Fitting a Helical Minibinder to a Surface of Leucines and Charges

A helix that mixes leucines with charged residues poses a chemical problem: a partner must cover the greasy patches without stranding the charges beside them. Such a surface was the target here, on a bacterial serine-tRNA synthetase type 1 N-terminal domain-containing protein. The structures and binding effects described, however plausible, were all computed, never measured.

Target: MGLLQRLKDDLRTGIATLRLGTVHAAGRALEETELLRMRLEARKLDQQLSDLYKDIGERAVDMKERGETAEHILHDPEVGRLVREVQALKESRKKLEAEMDEIRNEQ

Starting binder: SRAEEAVRRYFARRKRELRDLLEDLYDAERRRGGGGMSYDELEDMLDAVDSFVDSQLRIVLEAVRRASS

Structure prediction before any mutation:
Amino acid sequence: MGLLQRLKDDLRTGIATLRLGTVHAAGRALEETELLRMRLEARKLDQQLSDLYKDIGERAVDMKERGETAEHILHDPEVGRLVREVQALKESRKKLEAEMDEIRNEQ
Amino acid sequence: SRAEEAVRRYFARRKRELRDLLEDLYDAERRRGGGGMSYDELEDMLDAVDSFVDSQLRIVLEAVRRASS
């Protein structure tokens, strides 16, 4: 059990009666702090995705200028590697968005 | 108190994490050849993170103090 969960439990269940607004405000403060962290992490993932898209585009343009066919470009091992990295980061981004939605639904 | 000390440690860690993420974002924009966030904008955002976290800390500490009294 982490510190955040123990604090929430103490405020809800076994502690002297508090005004509902104060308990609610404390819970919201903890959640908003975590949501901000997750937003910045998502921005970092978006920057990494942007860099990978740029790398794919640069390589495709370079190959095209050398006379490579579209089929050769799409089957290029380095393009394939970069695409797999994009897919992995997109999955991580999706999971992070799901976590943020879960917190927002808890209020 | 022990609970207050734990809350302070929690938010101090969160503040460090948020500041590190902002610095990472800034460094990444510089590597991409400029544009995006300036150093002055980074400083403004770091100040905003500090103020935000300190504000949230005060809210939670108030709740803990009332629960302890």

The binder laid two helices against the target. Each step made two swaps in the reference, the best design up to that point, so neither could be judged alone. Swapped residues always belong to the binder, and the residues they touched to the target.

Step 1 made L21R and E29N. Leu21 had rested on Leu40 and Glu41, and Glu29 had hydrogen-bonded to Gln47. All told, the variant was predicted to bind far more weakly. No reliable pose emerged; a positive charge may have been unwelcome against the target's Leu40.

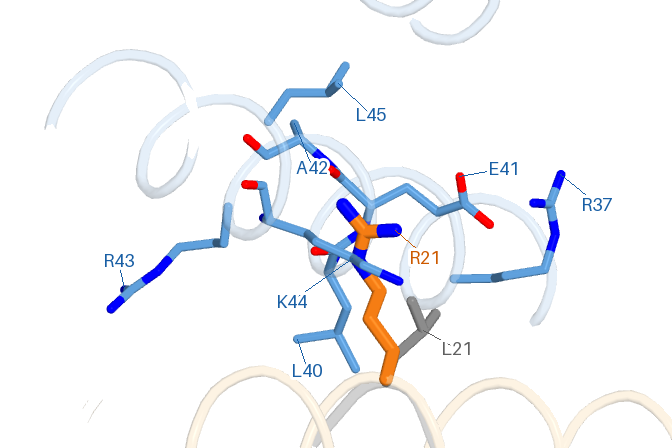
L21R overlaid on the reference near Leu40, Glu41 and Lys44, with the old side chain gray, the new one orange and target residues blue. The close-ups each come from a single predicted structure, whose polar contacts are dashed; the discussion ignores those that don't recur across predictions.

Step 2 paired L22Q with A63N. Leu22 had lain against Leu40, while Ala63 grazed Leu11, Thr22 and Ala26. With these swaps, predicted binding went down sharply. The complex could not be modelled with confidence, perhaps because both amides faced largely nonpolar surface.

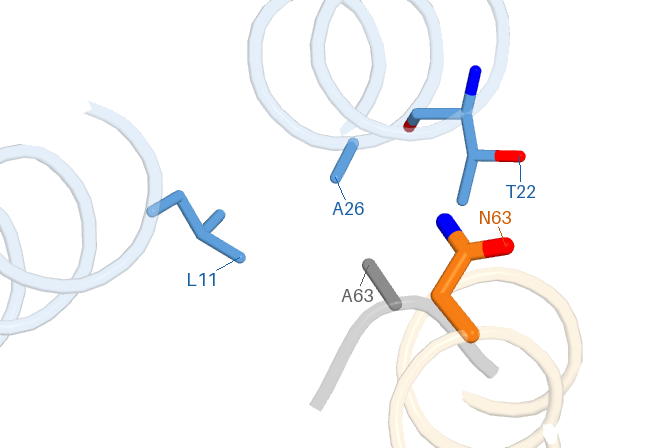
A63N overlaid on the reference beside Leu11, Thr22 and Ala26.

Step 3 tried A6I and Q56W. Ala6 had brushed Leu3, and Gln56 had sat on Ala29. Compared with the reference, the pair was predicted to reduce affinity greatly. The pose was uncertain; tryptophan may have been too large where the helices met so closely.

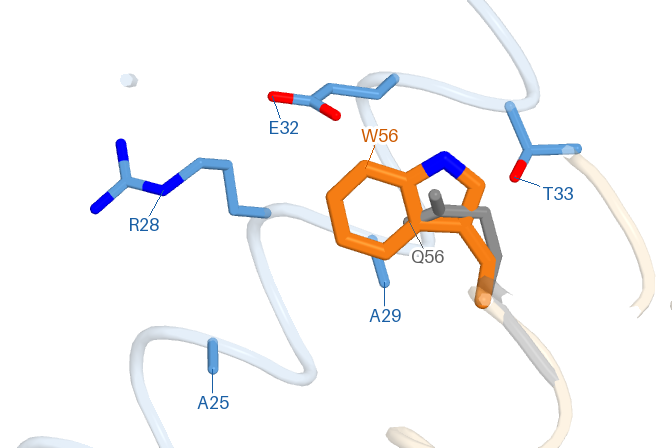
Q56W overlaid on the reference near Ala29, Glu32 and Thr33.

Step 4 made L18M and Q56N. Leu18 had touched Leu36 and Arg37, and Gln56 had touched Ala29. Overall, the variant was predicted to bind more strongly, and it became the reference. Flexible Met18 also reached Leu40, and the shorter Asn56 added a hydrogen bond to Thr33. The binder's Tyr10 and Arg14 gained polar contacts with Glu34. Together these probably outweighed hydrogen bonds lost to Gln47 and Ser50.

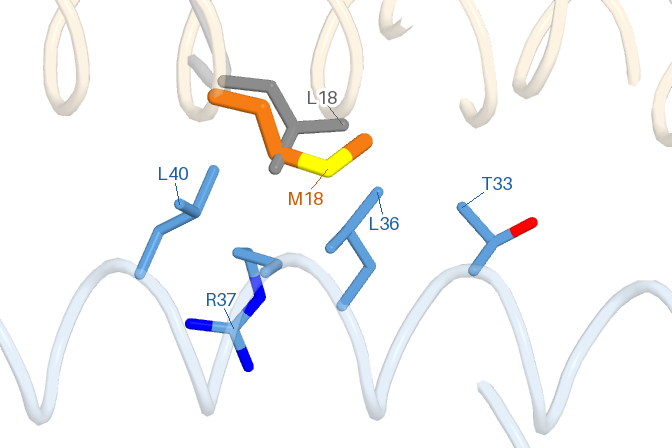
L18M among Thr33, Leu36, Arg37 and Leu40.

Step 5 combined M18L with A28Y. Met18 had covered Leu36, Arg37 and Leu40, and Ala28 had met Gln47. Modelled binding fell steeply. Leu18 kept the same partners and Tyr28 added a hydrogen bond to Asp51, but the binder's Arg14 and Glu17 lost hold of Arg37, including a salt bridge. That may have contributed, though the contacts hardly explained so large a drop.

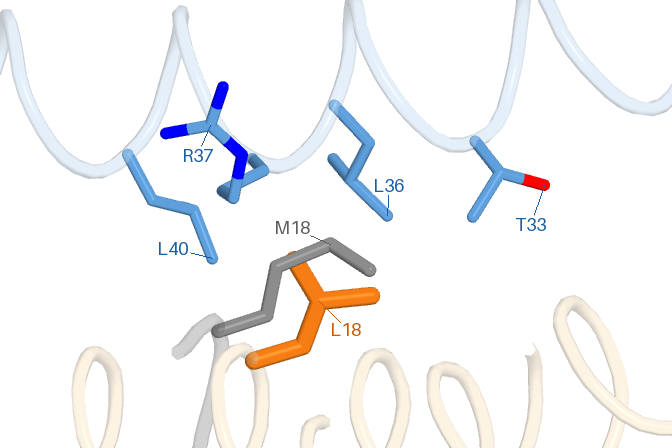
M18L beside Thr33, Leu36, Arg37 and Leu40.

Step 6 made F11I and R66L. Phe11 had covered Leu30 and Thr33; Arg66 had touched Leu18 and made a backbone hydrogen bond with Thr17, close to the like charge of Arg19. The pair was predicted to cut affinity severely. No trustworthy pose remained. Isoleucine may have covered too little of the ring's patch, or arginine's polar reach may have been missed.

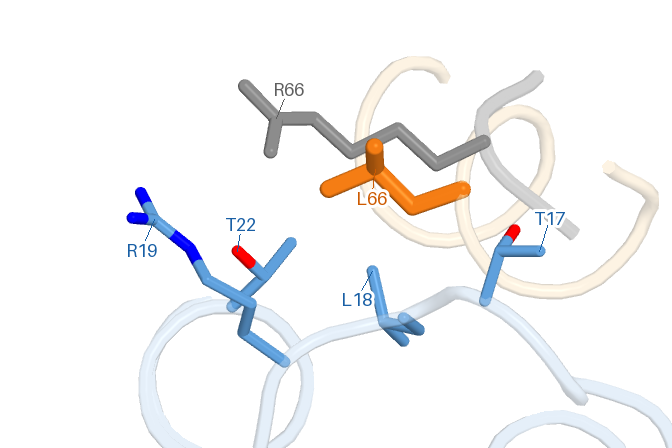
R66L overlaid on the reference near Thr17, Leu18 and Arg19.

Step 7 tried R14K and A67Y. Arg14 had touched Thr33 and Arg37 and formed a salt bridge with Glu34, while Ala67 met Ile15. On balance, the variant was predicted to bind about as well, so the reference stood. Lys14 kept the bridge, and Tyr67 lay on Arg19 and Val23 instead. The binder's Tyr10 lost its hydrogen bond to Glu34, and gains and losses apparently cancelled.

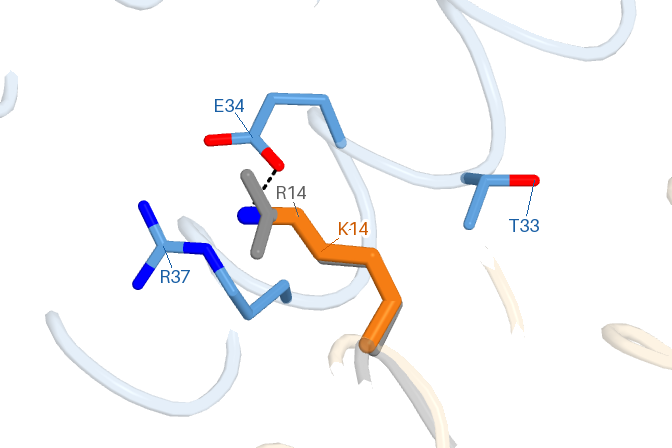
R14K beside Thr33, Glu34 and Arg37.

Step 8 paired L21K with N56D. Leu21 had contacted Leu40, Glu41 and Lys44; Asn56 had sat on Ala29 and hydrogen-bonded to Thr33. Computed binding went down a long way, leaving no dependable pose. Lysine again put charge against Leu40, and aspartate may have been repelled by the target's Glu32.

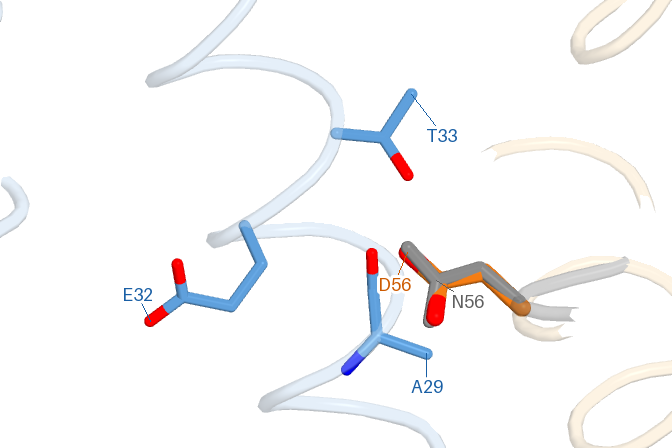
N56D overlaid on the reference near Ala29, Glu32 and Thr33.

Step 9 made D24E and F52E. Asp24 had lain against Lys44 in a salt bridge, and Phe52 had covered Glu32, Thr33 and Leu36. Relative to the reference, these swaps were predicted to reduce affinity. Glu24 preserved the bridge, but Glu52 gave up the ring's packing and put a negative charge near Glu32, the likelier cause.

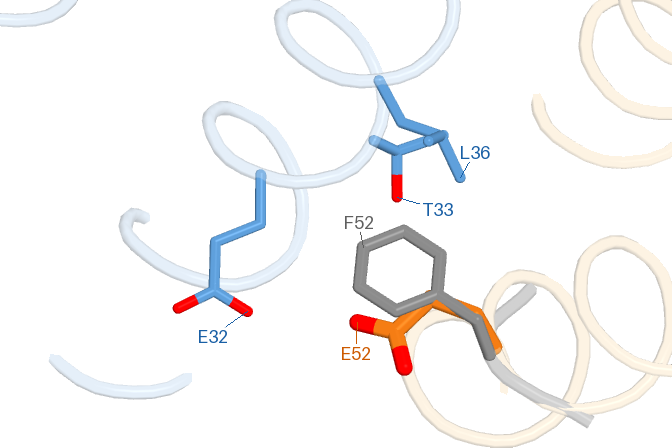
F52E beside Glu32, Thr33 and Leu36.

Step 10 tried D24Q and I59W. Asp24 had paired with Lys44, and Ile59 had fitted over Ala25 and Ala29. All told, the variant was expected to bind much more weakly. Its placement was uncertain, but glutamine could not form a salt bridge, and tryptophan may have crowded the flat alanine patch.

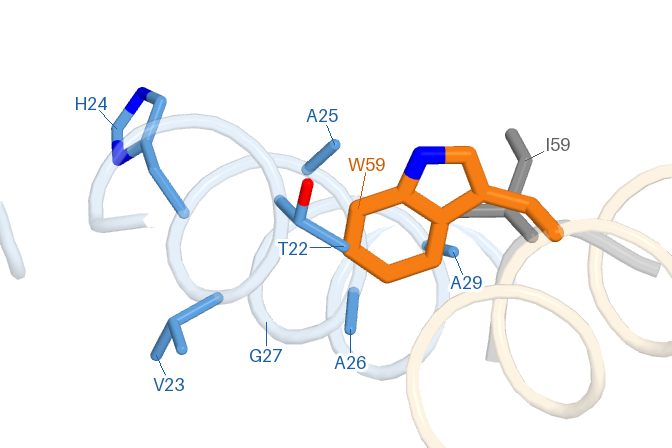
I59W overlaid on the reference near Ala25, Ala26 and Ala29.

Step 11 combined E17D with V64P. Glu17 had formed a salt bridge with Arg37, and Val64 had skimmed Leu11. Predicted binding declined. The binder shifted, Asp17 scarcely reached Arg37, and Pro64 made no lasting contact. Proline lacks the backbone hydrogen that a helix needs and may have distorted the second helix.

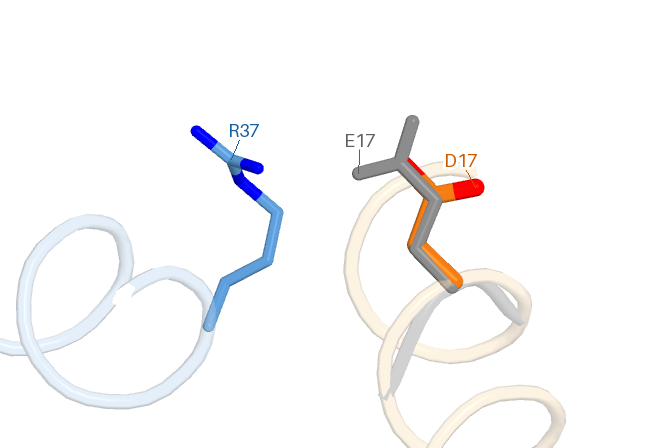
E17D near Arg37, with the old binder overlaid on the new pose.

Step 12 made Y10W and E29Q. Tyr10 had touched Leu3, Leu7, Leu30 and Glu34, hydrogen-bonding to the last, and Glu29 had hydrogen-bonded to Gln47. The pair was predicted to enhance affinity and was carried forward. Trp10 settled on Leu30 and Thr33, while Gln29 only grazed Gln47. The binder's Met18 gained Thr33 and its Arg32 engaged Asp51 more closely, though other contacts lapsed. The broader ring may have suited the leucine patch, but the contacts did not settle the cause.

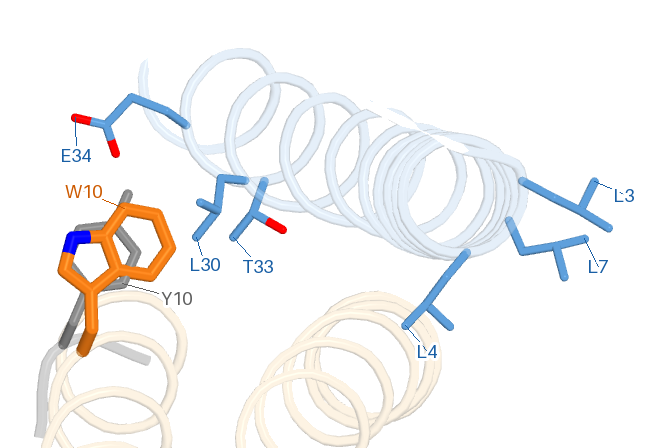
Y10W among Leu3, Leu7, Leu30, Thr33 and Glu34.

Step 13 tried A28I and R66Y. Ala28 had brushed Gln47, and Arg66 had leaned on Leu18. This variant was predicted to bind far more weakly, with no convincing pose. Branched isoleucine may have fitted poorly, or a rigid ring may have been a poor substitute for arginine.

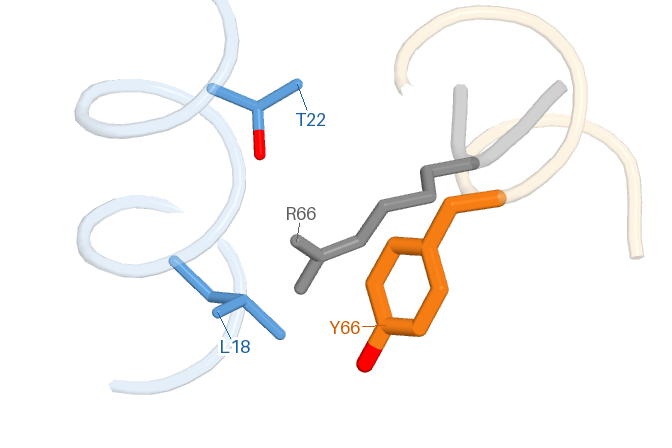
R66Y overlaid on the reference near Leu18 and Thr22.

Step 14 paired Q29I with R66E. Gln29 had lightly touched Gln47, and Arg66 had rested on Leu18. Expected binding dropped heavily, and the pose was unresolved. Three different replacements of Arg66 had now accompanied large losses, suggesting that arginine mattered, although each came with another swap.

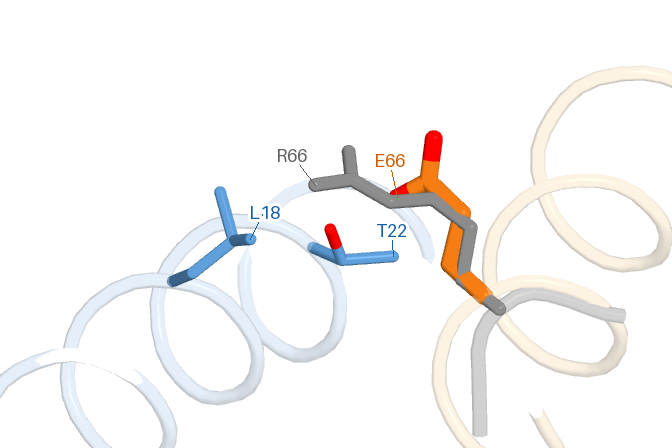
R66E overlaid on the reference near Leu18 and Thr22.

Step 15 made L25I and A28M. Leu25 had lain on Arg43 and Lys44, while Ala28 hardly reached Gln47. Against the reference, these swaps were predicted to raise affinity, and both were kept. Ile25 retained the same partners, Met28 spread across Lys44, Gln47 and Gln48, and the binder's Gln29 gained a hydrogen bond to Gln47. Unlike the tyrosine and isoleucine tried there, methionine is unbranched and pliable, which probably helped it lie along these long polar side chains.

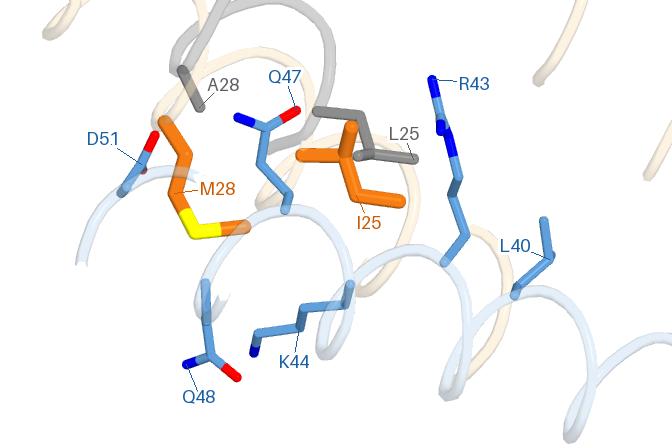
L25I and A28M beside Arg43, Lys44, Gln47 and Gln48.

Step 16 tried E17S and S69A. Glu17 had paired with Arg37, and the terminal Ser69 had grazed Arg19. Overall, the variant was predicted to bind much the same, and the reference stayed. Ser17 still touched Arg37, while Ala69 had no persistent partner. The lost salt bridge was apparently dispensable, which cast doubt on its role in steps 5 and 11.

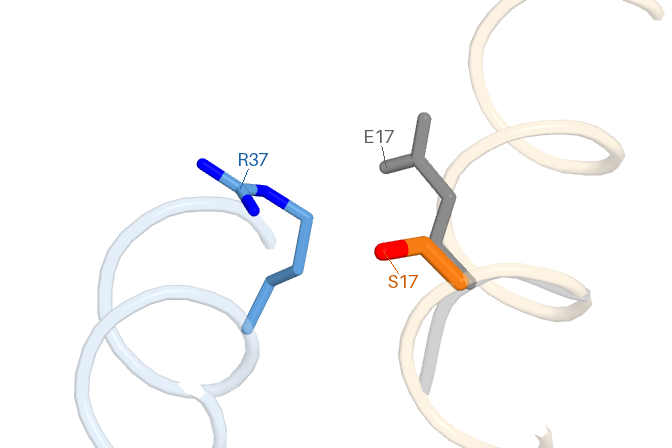
E17S beside Arg37.

Step 17 combined M18Q with A63W. Met18 had spanned Thr33, Leu36, Arg37 and Leu40, and Ala63 had touched Thr22. Modelled binding went down. Gln18 kept similar neighbours and hydrogen-bonded to the Thr33 backbone, while Trp63 extended to Val23 and Ala26. The added contacts may not have repaid the cost of burying an amide between leucines or accommodating a large ring.

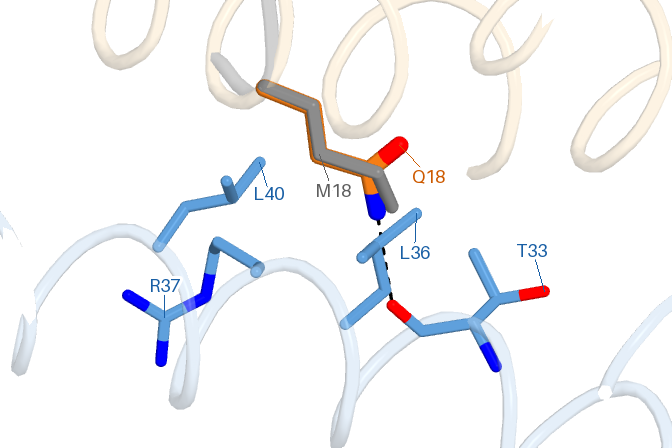
M18Q among Thr33, Leu36, Arg37 and Leu40, with the old binder overlaid on the new pose.

Step 18 made M18K and D24N. Met18 had occupied the patch around Leu36 and Leu40, and Asp24 had paired with Lys44. The swaps were predicted to reduce affinity drastically. No credible pose was found; lysine presumably brought charge among leucines and near Arg37, while asparagine removed the partner charge for Lys44.

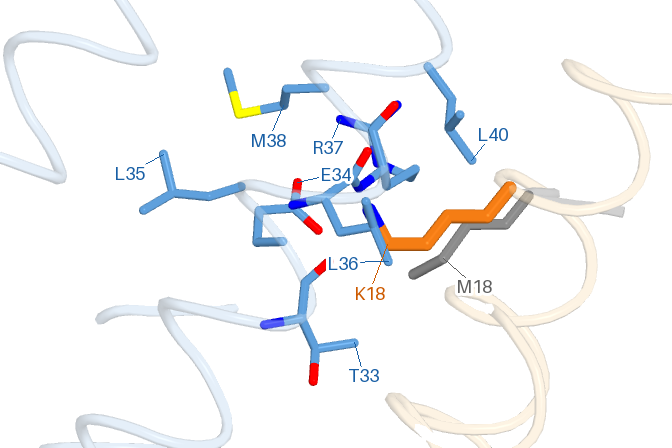
M18K overlaid on the reference near Leu36, Arg37 and Leu40.

Step 19 tried W10M and D24W. Trp10, as now modelled, had covered Leu3, Leu4, Leu7, Leu30 and Thr33, and Asp24 had bridged to Lys44. All told, the variant was predicted to bind more weakly. Met10 merely brushed Leu30, and Trp24 touched Lys44, Gln47 and Gln48 without a salt bridge. The binder's Arg14 and Glu17 also lost contacts. Uncovering the leucine cluster was probably costly.

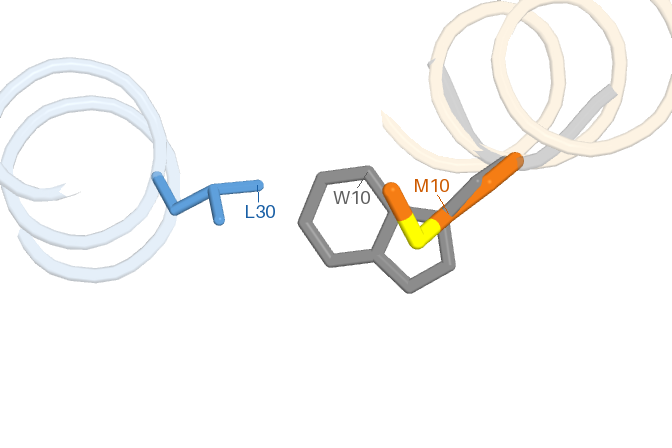
W10M near Leu30, with the old binder overlaid on the new pose.

The best design was therefore that of step 15, carrying Y10W, L18M, L25I, A28M, E29Q and Q56N. It was predicted to bind far better than the starting binder, with a confidently modelled interface.

Final binder: SRAEEAVRRWFARRKREMRDLLEDIYDMQRRRGGGGMSYDELEDMLDAVDSFVDSNLRIVLEAVRRASS

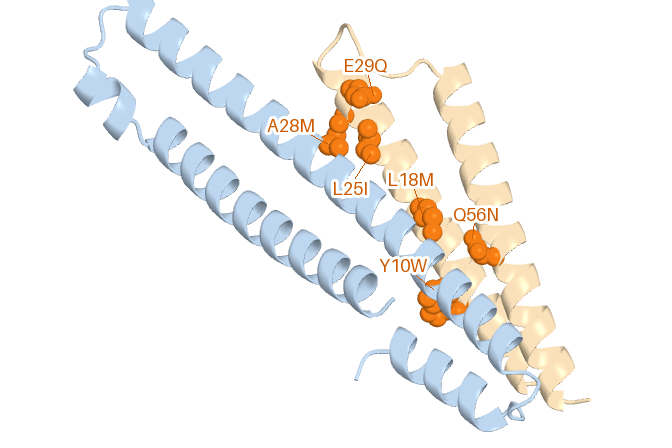
The whole final complex, with the target pale blue, the binder pale orange and side chains that differ from the start as orange spheres.

For this target, the predictions favored a nonpolar core edged with matched charges, though the paired swaps left each assignment an inference. The binder's Trp10 and Phe11 supplied broad rings around the target's Leu30, and Phe52 another beside Leu36. Met18, Leu21 and Leu22 gave uncharged cover to Leu40, while Ile25 and flexible Met28 lay along Lys44 and its neighbours. At the edges, the favored design kept an acid at 24 for Lys44, a base at 14 for Glu34, Arg32 for Asp51 and Asp55, and Arg66 near the target's Arg19. Positions 17, 67 and 69 appeared tolerant. The predictions argued against charges or amides at binder positions 18, 21 and 22, acids at 52 and 56 near the target's Glu32, and proline within the second helix. Where that helix lay close to the target, they favored compact Asn56, Ile59 and Ala63 over tryptophan.